# A nanobody against the toxin RelE, mutant by mutant

A tryptophan, set in a loop between a glutamate and a valine, is the landmark of this site on the addiction module toxin RelE. Nearby lie a strand bearing more acidic and hydrophobic side chains and two aspartates near the start of the chain.

Target: MRVEYDPDFLKQLKKLDVRIRNRFKKVIIIFSKDPNNSVLNNHKLKDEWVGYRSIDVTNDYRAIYEEVKVGNETFAYFSAFGTHEELYSSIN

Starting nanobody: QVQLQESGGGTVQPGGSLKLSCSAAPEIAFRFRHMGWFRQAPGQEREFVAGIRWFSGYTYYADSVKGRFTISRDNAMNAVYLQMNSVKAEDTAVYYCAASTDPRYRRSEEDYDYWGQGTQVTVSS

Predicted complex (target, then binder):
Amino acid sequence: MRVEYDPDFLKQLKKLDVRIRNRFKKVIIIFSKDPNNSVLNNHKLKDEWVGYRSIDVTNDYRAIYEEVKVGNETFAYFSAFGTHEELYSSIN
Amino acid sequence: QVQLQESGGGTVQPGGSLKLSCSAAPEIAFRFRHMGWFRQAPGQEREFVAGIRWFSGYTYYADSVKGRFTISRDNAMNAVYLQMNSVKAEDTAVYYCAASTDPRYRRSEEDYDYWGQGTQVTVSS
Repeated sequence: MRVEYDPDFLKQLKKLDVRIRNRFKKVIIIFSKDPNNSVLNNHKLKDEWVGYRSIDVTNDYRAIYEEVKVGNETFAYFSAFGTHEELYSSIN
Repeated sequence: QVQLQESGGGTVQPGGSLKLSCSAAPEIAFRFRHMGWFRQAPGQEREFVAGIRWFSGYTYYADSVKGRFTISRDNAMNAVYLQMNSVKAEDTAVYYCAASTDPRYRRSEEDYDYWGQGTQVTVSS
């Protein structure tokens, strides 16, 4: 799976501890080879995140992406990075 | 200076078709996550019509227009379109193009930060 990053995703990632950034680098290699690998816990999101998918980076950190279709190709566009609480705490 | 500009409004017979266009200034379009269309009939509140996620192309519609209207986008041209088919008298309104920088699902006018000035669509028997 080819991967692209939203600039805001990269900004969020740069603000984090190097340990979390290094973990993401490892996770994205797994994702690129097989986005369905069970260690990723890859699943569709609902409600305010409908149309997006989530993968686990750490016990608490998640990377949120959407699939973008261009012709016959599909790539993953990573849109948000944060803890479970940060991503889902804005319930309104 | 207008940041979103609608075009393509006019008069159409019931059952007919019309295509609306909206173009965005290049300097703001790179921030967009959603674009959409709202409409306002005389004496009514502005209501959501259709939206599209800017990068993925995921589309969503108000129930009143599902199956009749189609939203699309052209990222290279910084544009969004609304193809209106099988139009009804109830579709008479000023149509507004709108955009949001939030990646989450957006259907409320409060969730949109950028607005056009509107284009009139009149369905005349």

Structures and outcomes here are all computed, with the effect of each mutation inferred from a predicted interface rather than measured. Residues are numbered sequentially along each chain, not by an antibody scheme. Every mutation is in the binder, and each mutant is made from and compared with the incumbent, the best design so far.

## 1. R53->G

R53 in CDR2 hydrogen-bonds to the backbone of target V50 and G51, rests against G51 and Y52, and forms a salt bridge with E66. Modelling places R53->G about level with the incumbent, which stays. The mutant has no reliable pose, so contacts cannot explain why losing so much side chain costs so little.

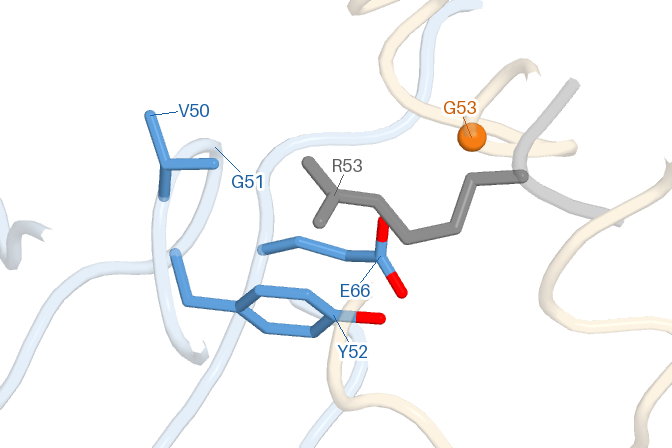
R53->G near target V50, G51, Y52 and E66, with the old side chain gray, the new one orange and target residues blue. Here and below, any dashes link polar atoms that lie close in one sampled model; the text goes by what most predictions agree on, which may be fewer bonds.

## 2. R33->Y, R53->F, S56->K

Alongside R53, this mutant replaces R33 in CDR1, which pairs with target D6 and D8, and S56 in CDR2, which hydrogen-bonds to target E66. Predicted binding drops, and no dependable pose emerges. Aromatic rings cannot replace arginine's salt bridges, a plausible cost, but the three effects cannot be separated.

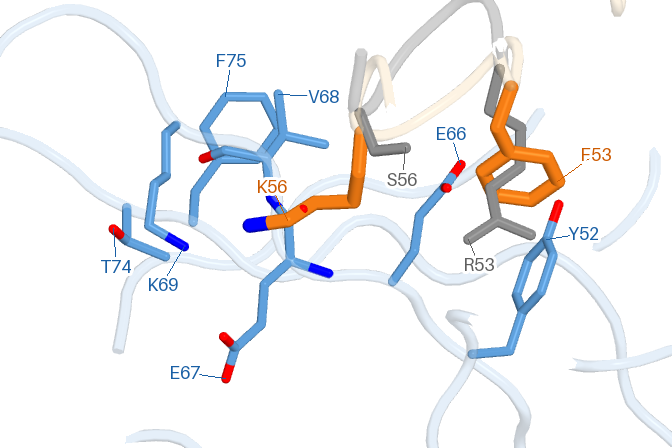
R53->F and S56->K laid onto the earlier pose, near target Y52, E66, E67 and V68.

## 3. R104->Y

R104 in CDR3 lies against target E48 and W49, with a salt bridge to E48 and a hydrogen bond to S90. With R104->Y, the binder is expected to bind less tightly. Its placement is uncertain. Tyrosine offers a flat surface for W49, but probably misses the positive charge that suits E48.

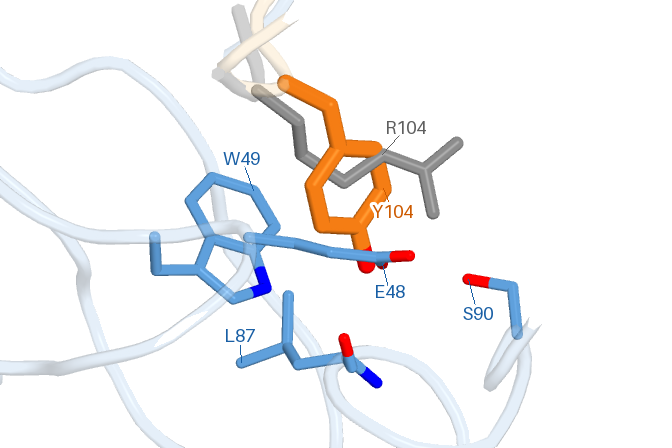
R104->Y laid onto the earlier pose, near target E48, W49, L87 and S90.

## 4. P103->E

P103 in CDR3 sits on target W49, and its backbone hydrogen-bonds to target Y52. With P103->E in place, computed binding falls, and the complex has no convincing arrangement. Proline stiffens a loop and fits well against aromatic rings; glutamate may lose both benefits while adding negative charge to an acidic neighborhood.

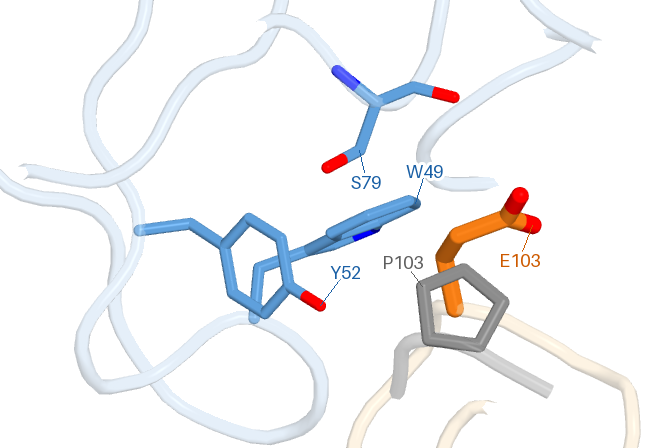
P103->E near target W49, Y52 and S79.

## 5. Y105->D

Y105 in CDR3 touches target E48 and V50 and makes a backbone-to-backbone hydrogen bond with E48. The prediction for Y105->D is essentially no change in affinity, so the incumbent stays.

D105 keeps both interactions with E48 but leaves V50, and binder R53 loses its bond to target G51. The position may be tolerant because its hydrogen bond needs no particular side chain.

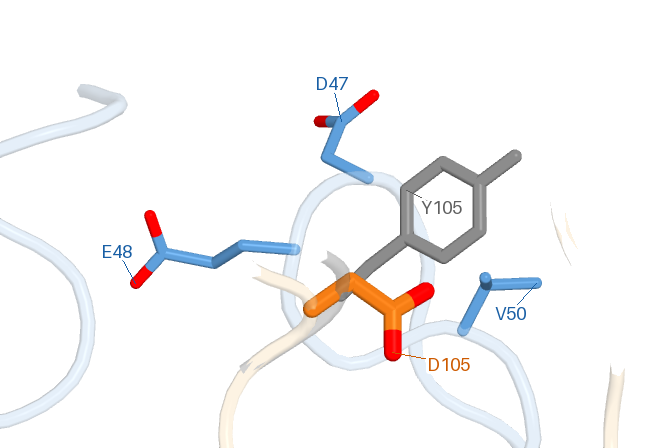
Y105->D near target D47, E48 and V50.

## 6. R53->Y, Y58->L, R104->Y

Y58 in CDR2 covers target G51. It changes here with R53, which reaches target V50 through Y52 and E66, and R104, the partner of E48 and W49. The model ranks this mutant below the incumbent and cannot place it with confidence. R104->Y is unfavorable alone, so this says little about the other two mutations.

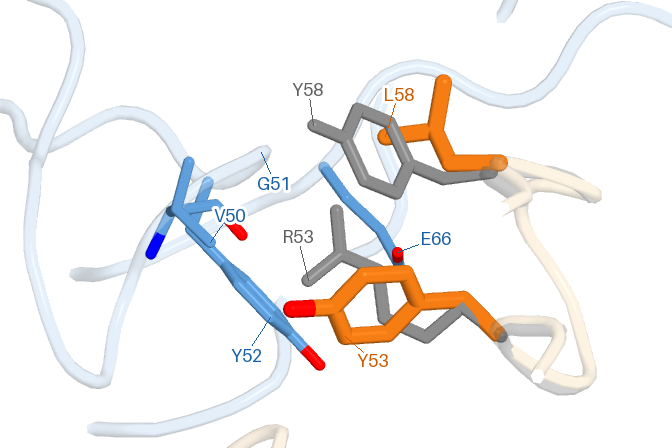
R53->Y and Y58->L laid onto the earlier pose, near target V50, G51, Y52 and E66.

## 7. F32->I, S100->T, Y105->L

Neither F32 in CDR1 nor S100 in CDR3 has a steady target contact, while Y105 meets target E48 and V50. Predicted binding rises sharply, and this mutant becomes the incumbent with all three mutations.

L105 retains the backbone bond and packing with E48, and binder Y58 now picks up target V50. I32 and T100 still make no steady contact. They could help by shaping their loops, but no single mutation can be credited.

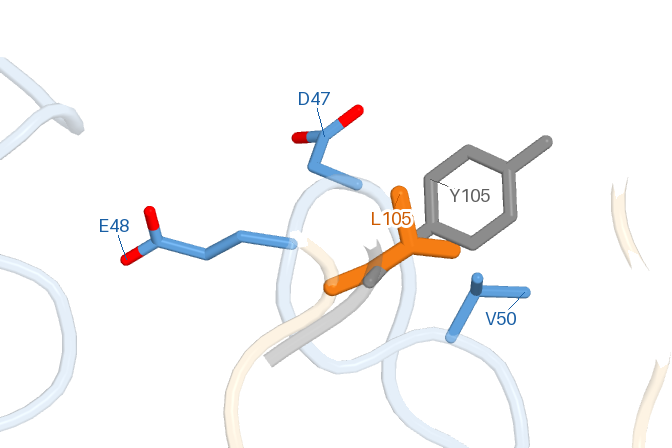
Y105->L near target D47, E48 and V50.

## 8. R33->A, R53->A, S56->I

R33 pairs with target D6 and D8, R53 contacts the V50 to Y52 stretch and E66, and S56 also bonds to E66. With these three replaced, the binder is expected to bind far less tightly. No trustworthy pose remains. All three new side chains are nonpolar, so together they probably leave the target's carboxylates without partners.

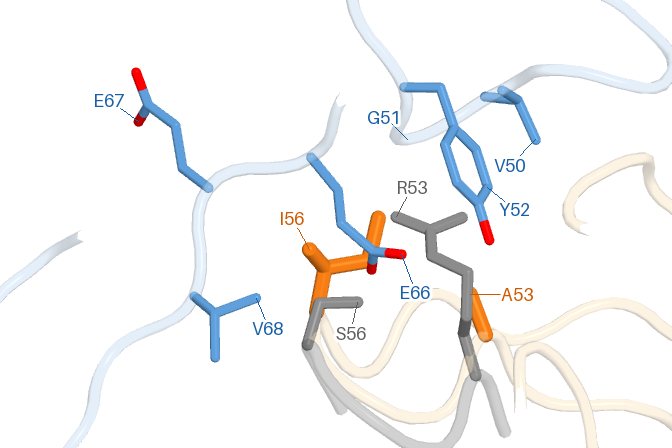
S56->I and R53->A near target V50, G51, Y52 and E66.

## 9. R104->T

In this incumbent, R104 leans on target E48 and W49 without a steady salt bridge. With R104->T in place, modelled binding falls steeply, and the pose is unresolved. Short, branched threonine presumably cannot span both residues, suggesting that arginine offers reach as well as charge.

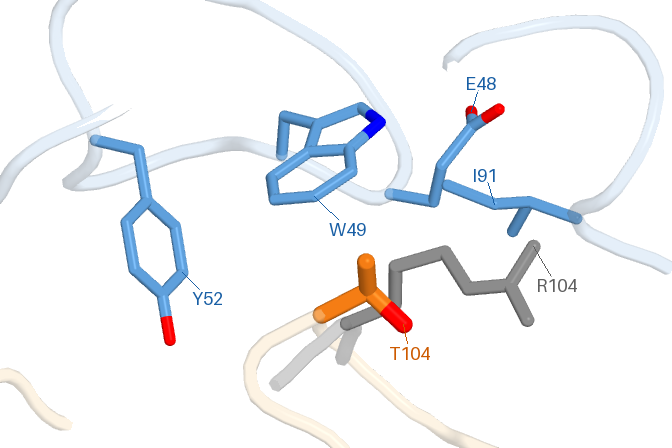
R104->T near target E48, W49, Y52 and I91.

## 10. F55->V

F55 in CDR2 rests on target Y77, a strand residue. The predicted outcome of F55->V is a gain of affinity, and the mutant takes over as incumbent.

V55 touches both V68 and Y77 of the target, and binder R33 gains a hydrogen bond to the backbone of target S79. A compact hydrophobic group seems to fit this patch better than a large ring.

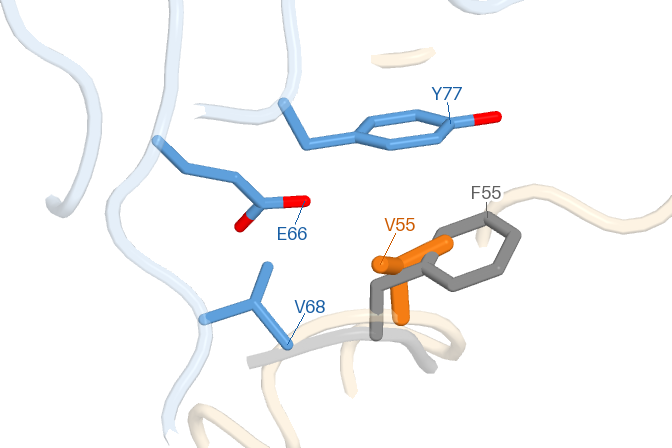
F55->V near target E66, V68 and Y77.

## 11. R53->N, Y58->H, R104->T

R53 and Y58 share the target's V50 to Y52 stretch, with R53 also pairing with E66, and R104 meets E48 and W49. Modelling puts this mutant far below the incumbent, with no clear binding geometry. R104->T has a large predicted cost alone and could account for the result.

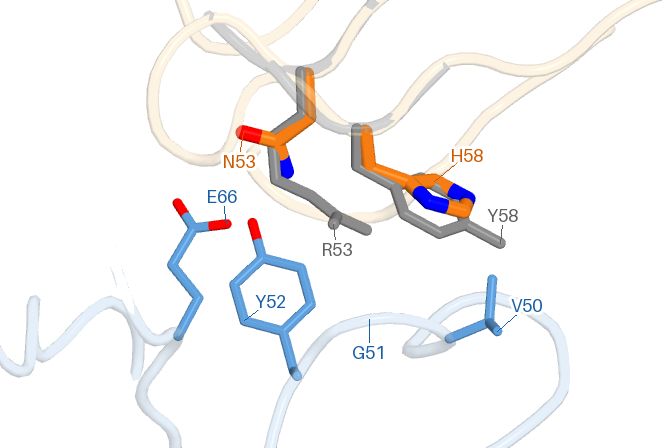
R53->N and Y58->H laid onto the earlier pose, near target V50, G51, Y52 and E66.

## 12. H34->S

H34 in CDR1 only grazes target Y52. On trying H34->S, binding rises according to the model, giving a new incumbent.

S34 has no steady target contact, and binder R53 loses its packing and salt bridge with target E66. The contacts do not explain the gain, though that salt bridge appears dispensable.

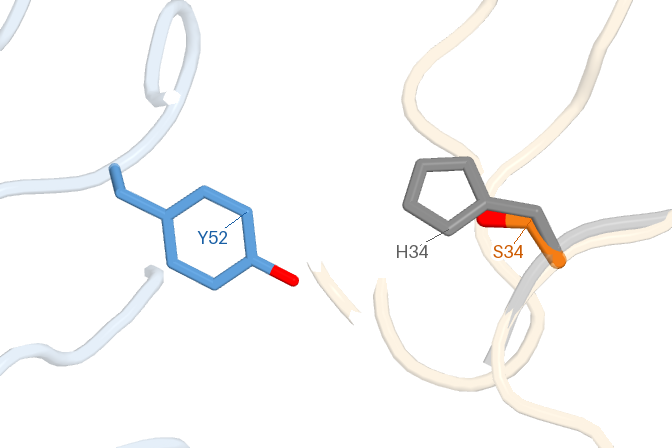
H34->S near target Y52.

## 13. F30->Y, V55->F, S108->G

F30 in CDR1 and S108 in CDR3 have no steady target contacts, whereas V55 touches target V68 and Y77. This mutant is expected to bind less tightly and is set aside.

Y30 and G108 also lack steady contacts. F55 reaches only Y77, and binder R33 loses its salt bridge to target D8. This agrees with the preference for valine in mutant 10, although the other mutations may contribute.

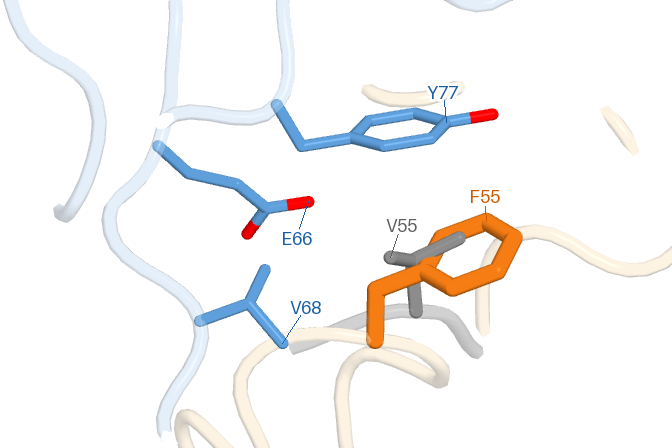
V55->F near target E66, V68 and Y77.

## 14. R104->M

R104 lies along target E48 and W49 and forms a salt bridge with E48. With R104->M in place, predicted binding falls a long way, and no pose is credible. Methionine is long and flexible but uncharged, so reach alone is apparently insufficient.

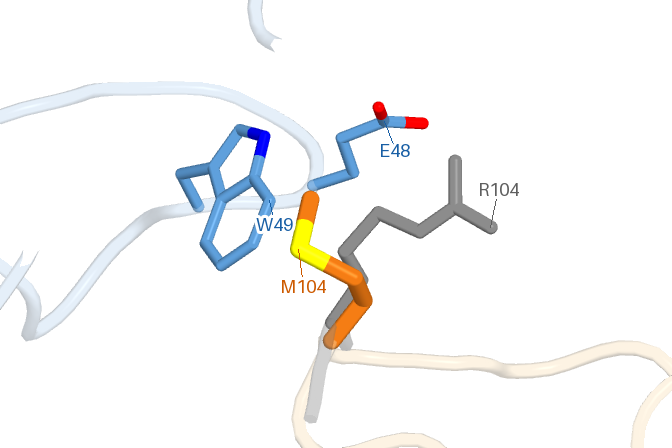
R104->M laid onto the earlier pose, near target E48 and W49.

## 15. Y58->V

Y58 covers target V50 and G51. The prediction for Y58->V is a loss of affinity. V58 makes no steady contact with the target. Glycine leaves its backbone exposed, and a broad ring can probably lie across a surface that valine is too short to reach.

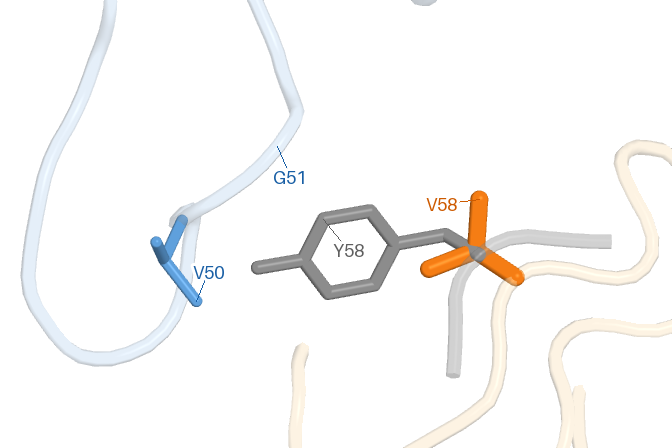
Y58->V near target V50 and G51.

## 16. R104->N

R104 still provides its salt bridge to target E48 and its packing on E48 and W49. Modelling ranks R104->N far below the incumbent, without a settled pose. Asparagine can hydrogen-bond, but it is short and neutral. Taken with tyrosine, threonine and methionine, it suggests a need for length and positive charge together.

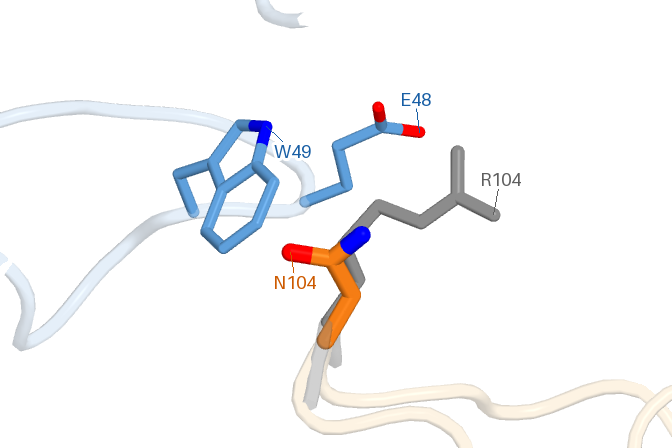
R104->N near target E48 and W49.

## 17. R53->L

R53 now hydrogen-bonds to the backbone of target V50 and rests on Y52. On trying R53->L, computed binding drops sharply.

The binder adopts a different pose, with L53 against target E48. Leucine's side chain cannot donate the hydrogen bond, but neither can glycine, which makes little difference in mutant 1. Arginine may matter more in this later design, or leucine's branched bulk may fit poorly.

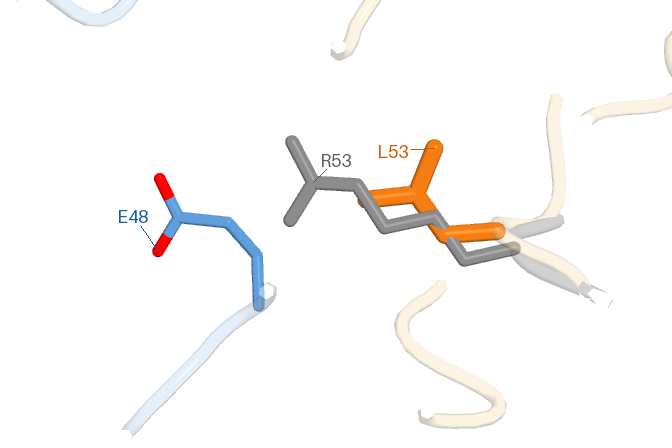
R53->L near target E48, with the old binder laid onto the new pose.

## The final design

The best design overall is mutant 12, carrying F32->I, H34->S, F55->V, S100->T and Y105->L. It is predicted to bind far better than the starting nanobody, and its modelled interface is moderately confident.

Final sequence: QVQLQESGGGTVQPGGSLKLSCSAAPEIAFRIRSMGWFRQAPGQEREFVAGIRWVSGYTYYADSVKGRFTISRDNAMNAVYLQMNSVKAEDTAVYYCAATTDPRLRRSEEDYDYWGQGTQVTVSS

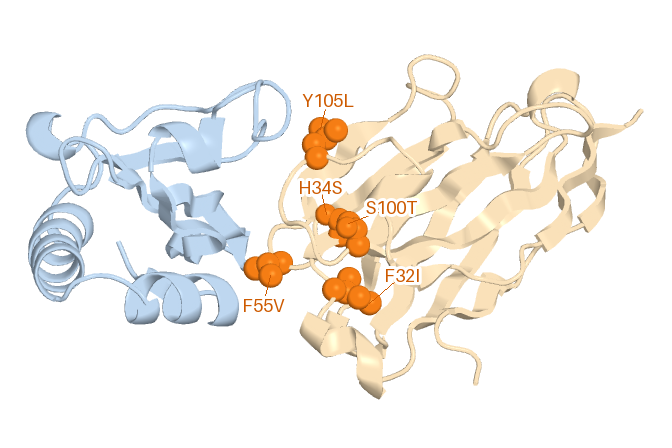
The final complex, with the target pale blue, the binder pale orange and the side chains that differ from the start as orange spheres.

## What RelE wants from a binder

At target E48 and W49, the predictions favor a long, positive side chain: binder R104 outperforms every replacement tried. Beside it, P103 rests on W49 and is preferred to glutamate. Position 105 bonds to E48 through its backbone and is more forgiving, and binder R106 adds another salt bridge to E48 in the final model.

Along target V50 to Y52, they favor the broad ring of binder Y58 and, in the later design, arginine at 53. Target V68 and Y77 suit a small hydrophobic residue, valine at binder position 55. Binder R33 meets target D6 and D8, and S56 bonds to E66; both seem worth keeping, though neither is tested alone.

The changes to avoid, on these predictions, are neutral residues at binder position 104, glutamate at 103, leucine at 53, valine at 58, phenylalanine at 55, and stripping several polar partners from the target's acidic residues at once.